# Substitutions in a minibinder against endoglucanase E-4

The binder covered a surface of strands and adjoining loops on endoglucanase E-4 from Actinomycetes, where two tryptophans lay among threonines, serines and asparagines. All structures and outcomes were computed, not measured.

Target sequence: MSTSISAWRTGLTANLTITDTGSAAVDGWALGFTLAAGQTISSGWNATYSPASGSVTARNAGYHAAIPVNGSVTIGFQAGHTGNTAAPTGFTLNGNACGE

Starting binder, 80 residues: QFFFDFSGLPMDSEDAALLADMITIYNQIAEDPELMRRFSSLRRELRRLFRRMYRALKRGSPSEELRRAIREFVERFRAQ

The two are predicted to dock like this:
Amino acid sequence: MSTSISAWRTGLTANLTITDTGSAAVDGWALGFTLAAGQTISSGWNATYSPASGSVTARNAGYHAAIPVNGSVTIGFQAGHTGNTAAPTGFTLNGNACGE
Amino acid sequence: QFFFDFSGLPMDSEDAALLADMITIYNQIAEDPELMRRFSSLRRELRRLFRRMYRALKRGSPSEELRRAIREFVERFRAQ
């Protein structure tokens, strides 16, 4: 997992890159993570996000449900914030803990 | 605020980064009346780039010419 965040006074954009570093392709991924307090997702790309705050699940959009070995998928969102622009934490891929 | 809906439009990691940069710059300009006044022509150019990007993603992917135009725009804004 890698994360890129850019922020302004009331909002931020984030891109999250999921890389399969394992020995088998991933088929049908769902990414779990915890948003920093005060952040609320307003829109996204390459995934659907629910709920919009707290413990969030990003689900694949079908067209990129498979990640080959050493392949990656980048997903992203725009969120509002109230002062905390920290990156998401607690990443899981299909329920399995992954690197931040 | 603009309302191009990029959900469901496939994009690779480079295009996602470009999109995030455009959204960030758009909002940085929008939140400050002095930047709005100073960068009005850049804001119009940025809206045009959003429209081109949206149309390109609906057809498949942006051309390299469009990607270059977006990168050059981001560089010009950041050099200010």

The binder met this surface with its first helix and the preceding loop. Each step altered the best design so far, the incumbent, and was compared with it.

## 1. Alanine 17 to valine

Alanine 17, in the first helix, grazed target Asn15. Provided valine replaced it, the binder's hold was predicted to tighten, and this design became the incumbent. Val17 also brushed target Thr74, binder Met11 gained packing against target Asn46, and nearby backbone hydrogen bonds rearranged, suggesting a better-seated helix.

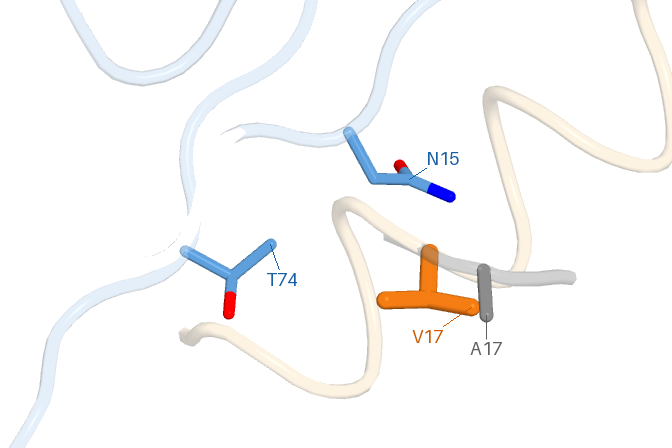
Alanine 17 to valine near target Asn15 and Thr74, with the old side chain gray, the new one orange and target residues blue. Here and below, any dashes link polar atoms that lie close in one sampled model; the text counts only contacts that most of the models share.

## 2. Proline 10, threonine 24 and asparagine 27 to tyrosine

Loop residue Pro10 rested on target Tyr63. In the helix, Thr24 and Asn27 touched target Trp8, and Thr24 also met target Ser6 and hydrogen-bonded to target Thr13. Together the substitutions lowered predicted affinity and were dropped. All three tyrosines made contact, but the bond to target Thr13 disappeared, one possible cost.

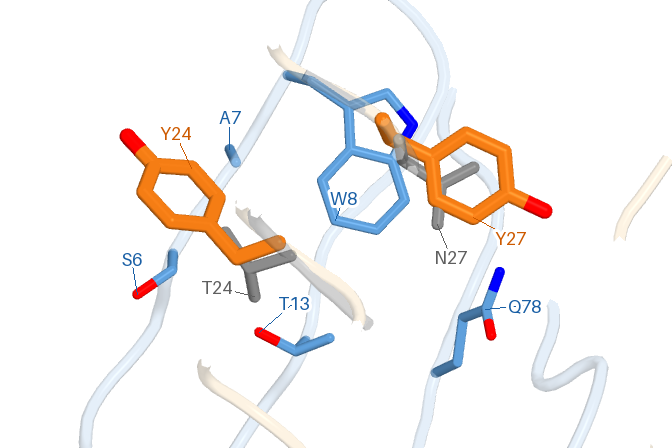
Threonine 24 and asparagine 27 to tyrosine, near target Ser6, Trp8 and Thr13.

## 3. Proline 10 to tryptophan

Here Pro10, lying against target Tyr63, changed alone. The computed binding verdict was unfavorable, and proline stayed. Trp10 lay instead against target Asn46, Ala47 and Asn60. The loop gained backbone hydrogen bonds, but these apparently did not offset leaving target Tyr63 and losing Met11's packing on target Asn46.

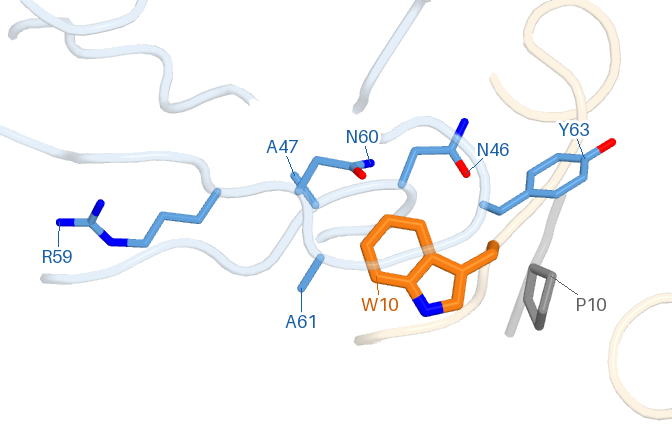
Proline 10 to tryptophan, near target Asn46, Asn60 and Tyr63.

## 4. Serine 7 to methionine, valine 17 to serine, asparagine 27 to serine

Loop residue Ser7 grazed target Gly44, Val17 brushed target Asn15 and Thr74, and Asn27 met target Trp8. With these substitutions present, the modelled hold loosened sharply, and none was kept. The contacts gained in step 1 vanished, so removing valine may have contributed, although its effect was not isolated.

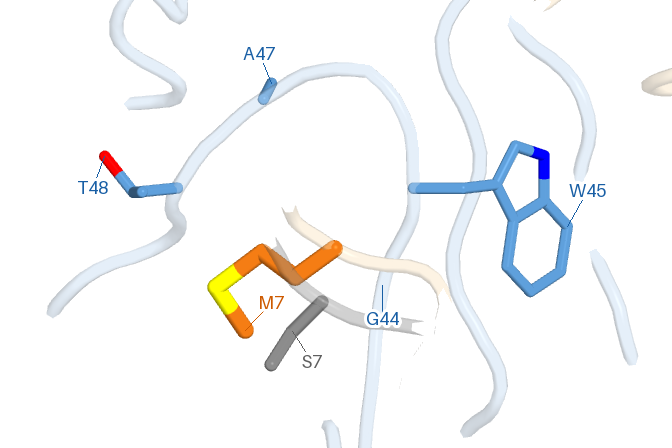
Serine 7 to methionine, near target Gly44, Ala47 and Thr48.

## 5. Isoleucine 23 to threonine

Helix residue Ile23 sat against target Thr13, Trp45 and Gln78. The substitution left predicted affinity about unchanged, and the incumbent stood. The smaller threonine lost only the tryptophan contact, which therefore seemed dispensable at this position.

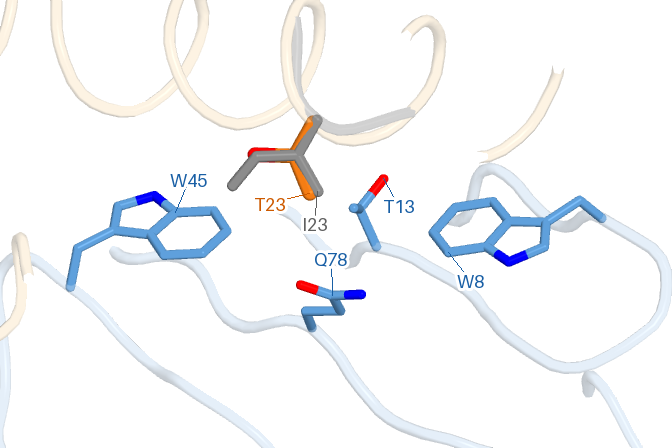
Isoleucine 23 to threonine, near target Thr13, Trp45 and Gln78.

## 6. Glutamate 31 to tryptophan

Helix residue Glu31 lay against target Trp8 and Arg9, forming a salt bridge with the arginine and a hydrogen bond to its backbone. For tryptophan, the predicted verdict was strongly unfavorable, and glutamate stayed. Trp31 touched target Trp8 and Thr10; aromatic bulk apparently could not replace the polar links to the arginine.

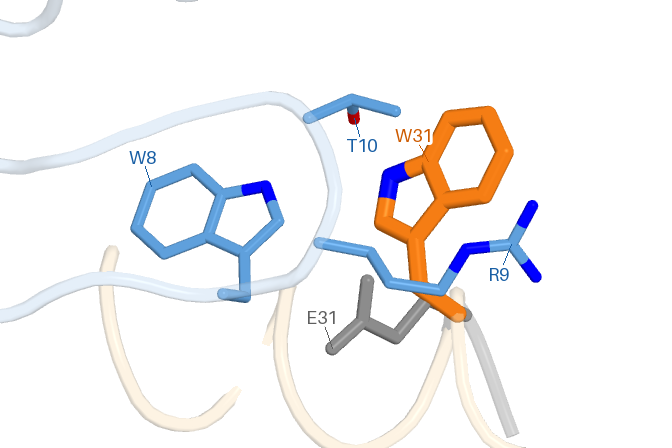
Glutamate 31 to tryptophan, near target Trp8, Arg9 and Thr10.

## 7. Methionine 11 to asparagine

Loop residue Met11 covered target Trp45 and Asn46. With asparagine there, the predicted hold loosened greatly, and methionine stayed. Asn11 hydrogen-bonded to target Asn46 and His64 but left the tryptophan, suggesting that nonpolar contact with that ring outweighed added hydrogen bonds.

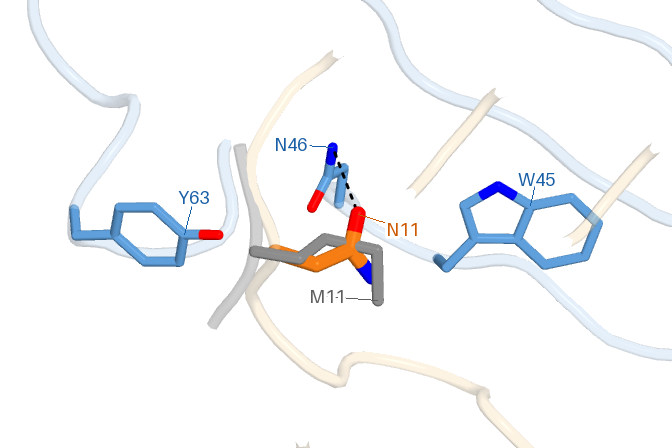
Methionine 11 to asparagine, near target Trp45, Asn46 and Tyr63.

## 8. Serine 7 to threonine

Ser7 made only glancing contact with target Gly44. The substitution cut predicted affinity sharply and was discarded. Thr7 hydrogen-bonded to that glycine's backbone, while binder Met11 lost its packing on target Asn46. The branched side chain may have shifted the loop, but the contacts did not explain so large a loss.

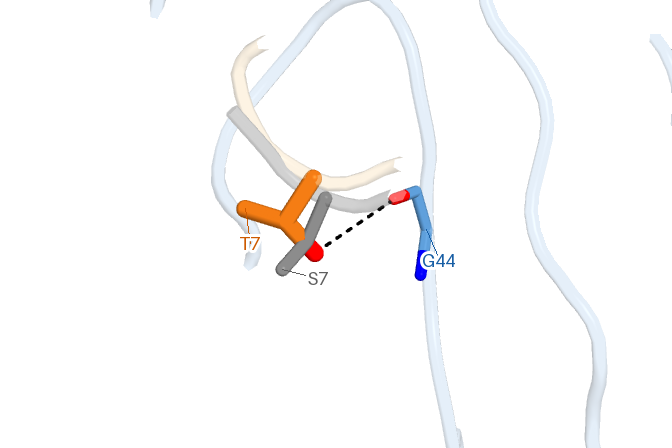
Serine 7 to threonine, beside target Gly44.

## 9. Methionine 11 to isoleucine

Met11, spanning target Trp45 and Asn46, gave way to another nonpolar residue. The modelled verdict was strongly unfavorable, and the incumbent remained. Ile11 kept the tryptophan contact but traded packing on the asparagine for a backbone hydrogen bond. With step 7, this suggested that methionine's long, flexible chain mattered for covering both.

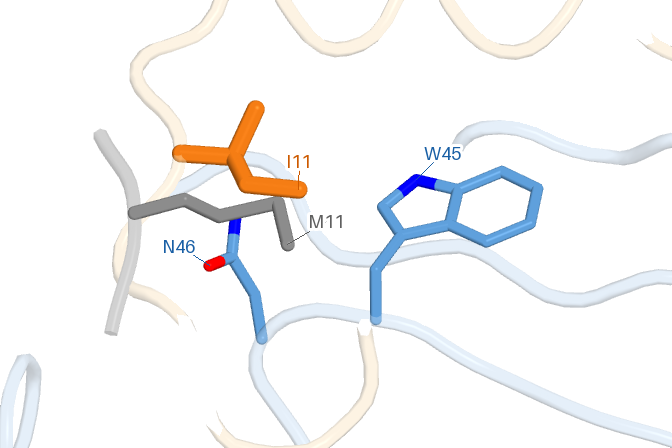
Methionine 11 to isoleucine, beside target Trp45 and Asn46.

## 10. Isoleucine 23 to lysine, threonine 24 to asparagine, glutamate 31 to histidine

These helix residues together touched target Ser6, Trp8, Arg9, Thr13, Trp45 and Gln78. With all three replaced, the hold was expected to loosen, and the set was dropped. Asn24 preserved threonine's contacts, but Lys23 left target Thr13 and Gln78, and His31 left target Arg9. Either loss could have mattered.

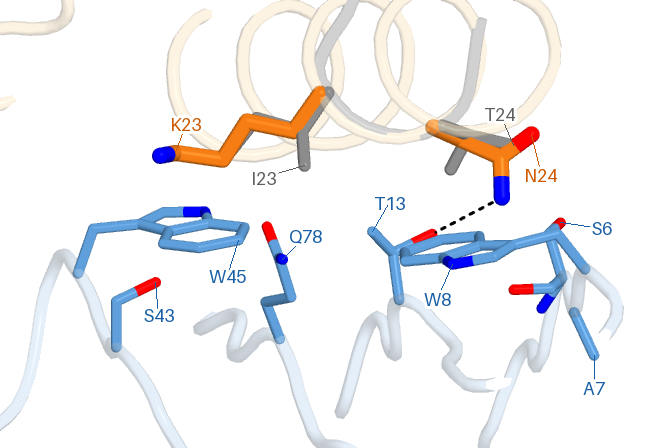
Threonine 24 to asparagine and isoleucine 23 to lysine, near target Ser6, Thr13 and Trp45.

## 11. Serine 13 to asparagine, alanine 16 to valine, glutamine 28 to tyrosine

Along the helix, Ser13 touched target Thr74 and bonded to its backbone, Ala16's backbone bonded to target Trp45, and Gln28 skimmed target Ala7 and Trp8. The combination raised predicted affinity and became the incumbent.

Asn13 hydrogen-bonded to target Ser72 and Thr74 and touched target Val73. Val16 nestled among target Trp45, Asn46, Thr74 and Ile75, while Tyr28 met target Trp8. The larger side chains probably filled unused space, though none could be credited alone.

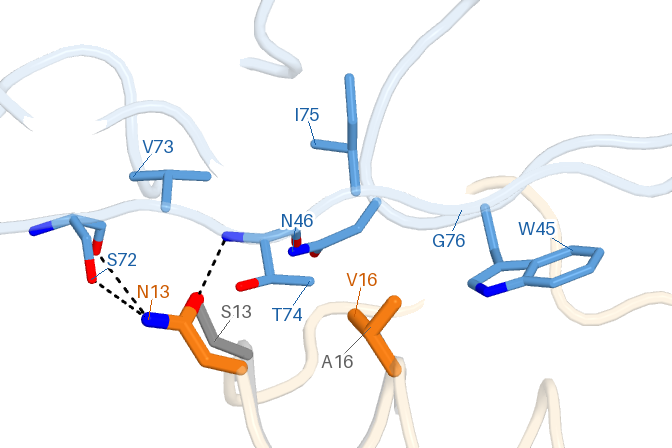
Alanine 16 to valine and serine 13 to asparagine, near target Trp45, Ser72 and Thr74.

## 12. Proline 10 to aspartate, leucine 19 to isoleucine, glutamate 31 to arginine

Pro10 touched target Tyr63, helix residue Leu19 met target Trp45, and Glu31 engaged target Trp8 and Arg9. The computed verdict on the substitutions was strongly unfavorable, and none survived. Asp10 and Ile19 retained those partners, whereas Arg31 lost target Arg9, plausibly through charge repulsion. Its share of the decline was not isolated.

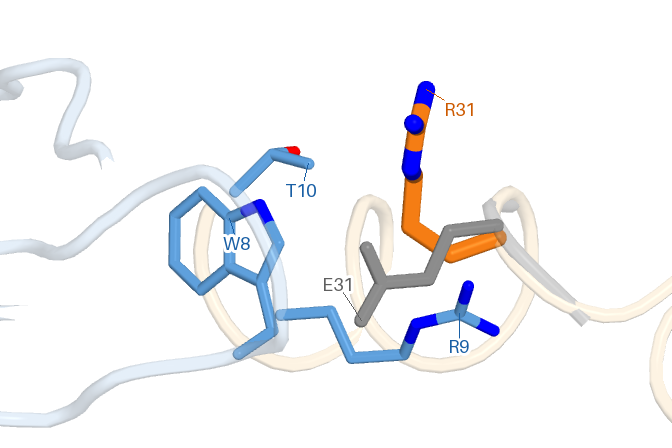
Glutamate 31 to arginine, near target Trp8 and Arg9.

## 13. Glutamate 72 to aspartate

Glu72, in the binder's third helix, had no lasting target contact. With aspartate present, the predicted hold stayed about the same, and the incumbent was retained. Asp72 likewise made no stable contact, and keeping the charge away from the interface probably changed little.

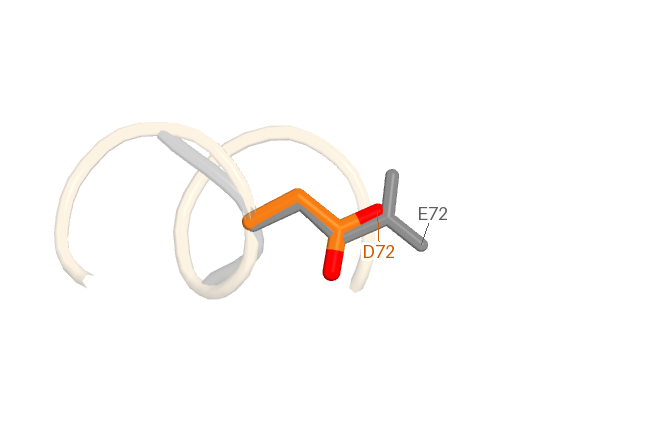
Glutamate 72 to aspartate, with no target residue near enough to draw.

## 14. Leucine 9 to threonine, alanine 20 to histidine, threonine 24 to leucine

Loop residue Leu9 brushed target Asn46 and Tyr63, helix residue Ala20 grazed target Thr13, Asn15 and Trp45, and Thr24 engaged target Ser6, Trp8 and Thr13. The substitutions lowered modelled affinity and were dropped. His20 packed broadly and hydrogen-bonded to target Ser6 and Asn15, but Leu24 could not bond to target Thr13. That loss, or the cost of burying histidine, may have outweighed the gains.

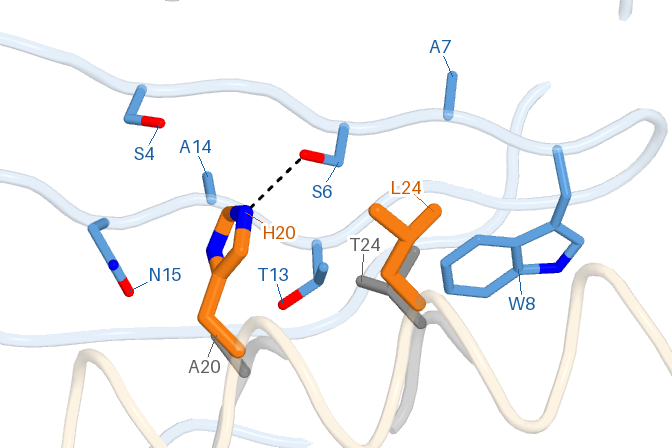
Alanine 20 to histidine and threonine 24 to leucine, near target Ser6, Thr13 and Asn15.

## 15. Leucine 19 and isoleucine 23 to phenylalanine, glutamate 31 to isoleucine

Leu19 and Ile23 shared target Trp45, while Glu31 met target Trp8 and Arg9. For this set, the predicted verdict was strongly unfavorable, and the incumbent stood. The replacements kept the same packing partners, so contacts explained little. Crowding by the rings or removal of the negative charge were possible causes.

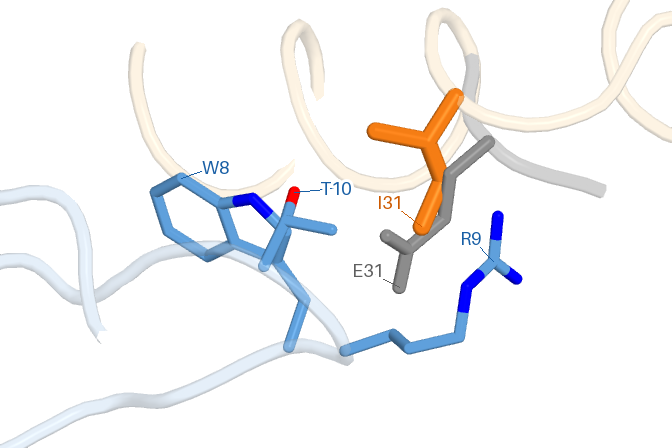
Glutamate 31 to isoleucine, near target Trp8 and Arg9.

## 16. Asparagine 13 to arginine, alanine 20 to leucine, isoleucine 23 to threonine

Asn13 bonded to target Ser72 and Thr74, Ala20 skimmed target Thr13, Asn15 and Trp45, and Ile23 met target Thr13, Trp45 and Gln78. Once they were replaced, the computed hold loosened greatly, and the set was discarded. Leu20 gained packing, but Arg13 lost asparagine's hydrogen bonds, Thr23 kept only target Thr13, and binder Val16 left target Trp45. The helix may have been partly unseated.

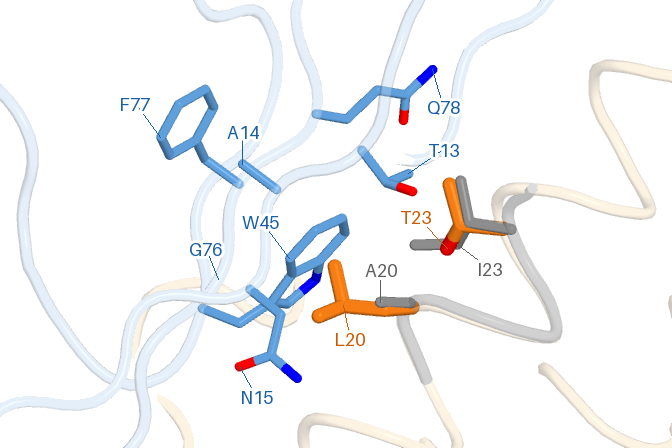
Alanine 20 to leucine and isoleucine 23 to threonine, near target Thr13, Asn15 and Trp45.

## 17. Serine 7 to threonine, leucine 9 to valine, glutamate 31 to alanine

Ser7 grazed target Gly44, Leu9 brushed target Asn46 and Tyr63, and Glu31 lay against target Trp8 and Arg9. The substitutions reduced predicted affinity and were not kept. Thr7 had no stable contact, Val9's backbone bonded to target Tyr63, and Ala31 made only a backbone hydrogen bond to target Arg9. Lost packing at position 31 may have contributed, as may Thr7, which was unfavorable alone.

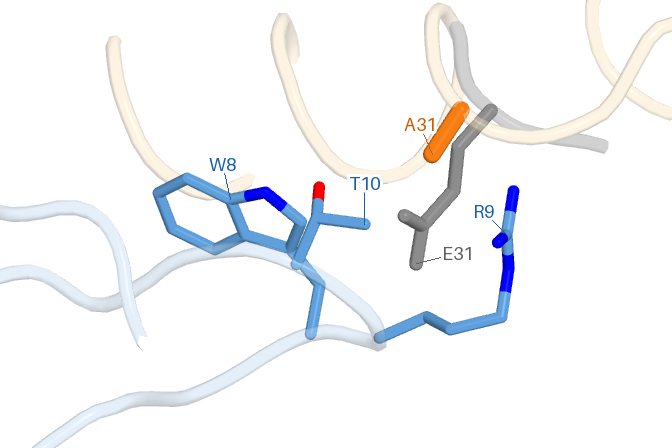
Glutamate 31 to alanine, near target Trp8 and Arg9.

## 18. Valine 16 to threonine

Val16 sat among target Trp45, Asn46, Thr74 and Ile75. For the similarly shaped threonine, the modelled verdict was unfavorable, and valine stayed. Thr16 gained hydrogen bonds to target Asn46 and the backbone of target Thr74, but these probably did not repay the cost of taking its hydroxyl out of water.

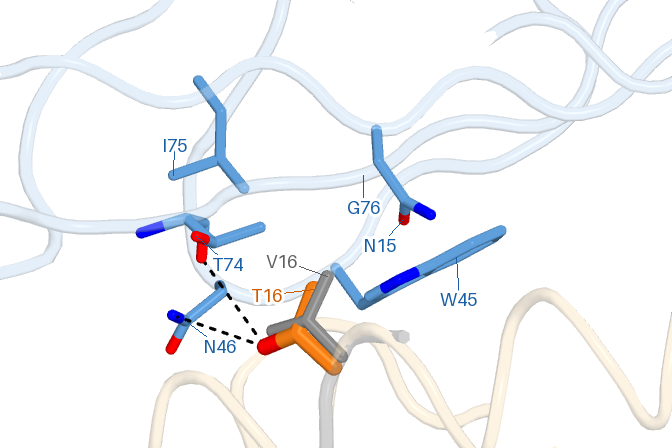
Valine 16 to threonine, near target Trp45, Asn46, Thr74 and Ile75.

## The final design and the target's preferences

The best design came from step 11 and was predicted to bind far better than the start, with a confidently modelled interface. It carried serine 13 to asparagine, alanines 16 and 17 to valine, and glutamine 28 to tyrosine.

Final sequence: QFFFDFSGLPMDNEDVVLLADMITIYNYIAEDPELMRRFSSLRRELRRLFRRMYRALKRGSPSEELRRAIREFVERFRAQ

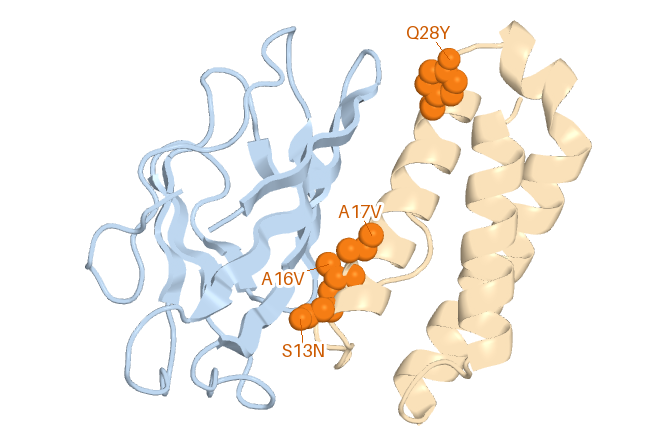
The final complex, with the target pale blue, the binder pale orange and side chains that differ from the start as orange spheres.

The predictions favored nonpolar cover around target Trp45, especially a flexible methionine at binder position 11 and a compact valine at 16, with another valine nearby at 17. Leu19 and Ile23 completed that cover, although position 23 tolerated threonine. They also favored glutamate at 31, facing target Arg9. Hydrogen-bonding side chains at 13 and 24 and an aromatic ring at 28 against target Trp8 were supported only by combined substitutions.

The predictions weighed against polar replacements at 11 and 16, branching at 7 and 11, and tryptophan at 10 or 31. Extra hydrogen bonds in the loop repeatedly accompanied weaker predicted binding, so preserving its packing appeared more valuable than adding to those bonds.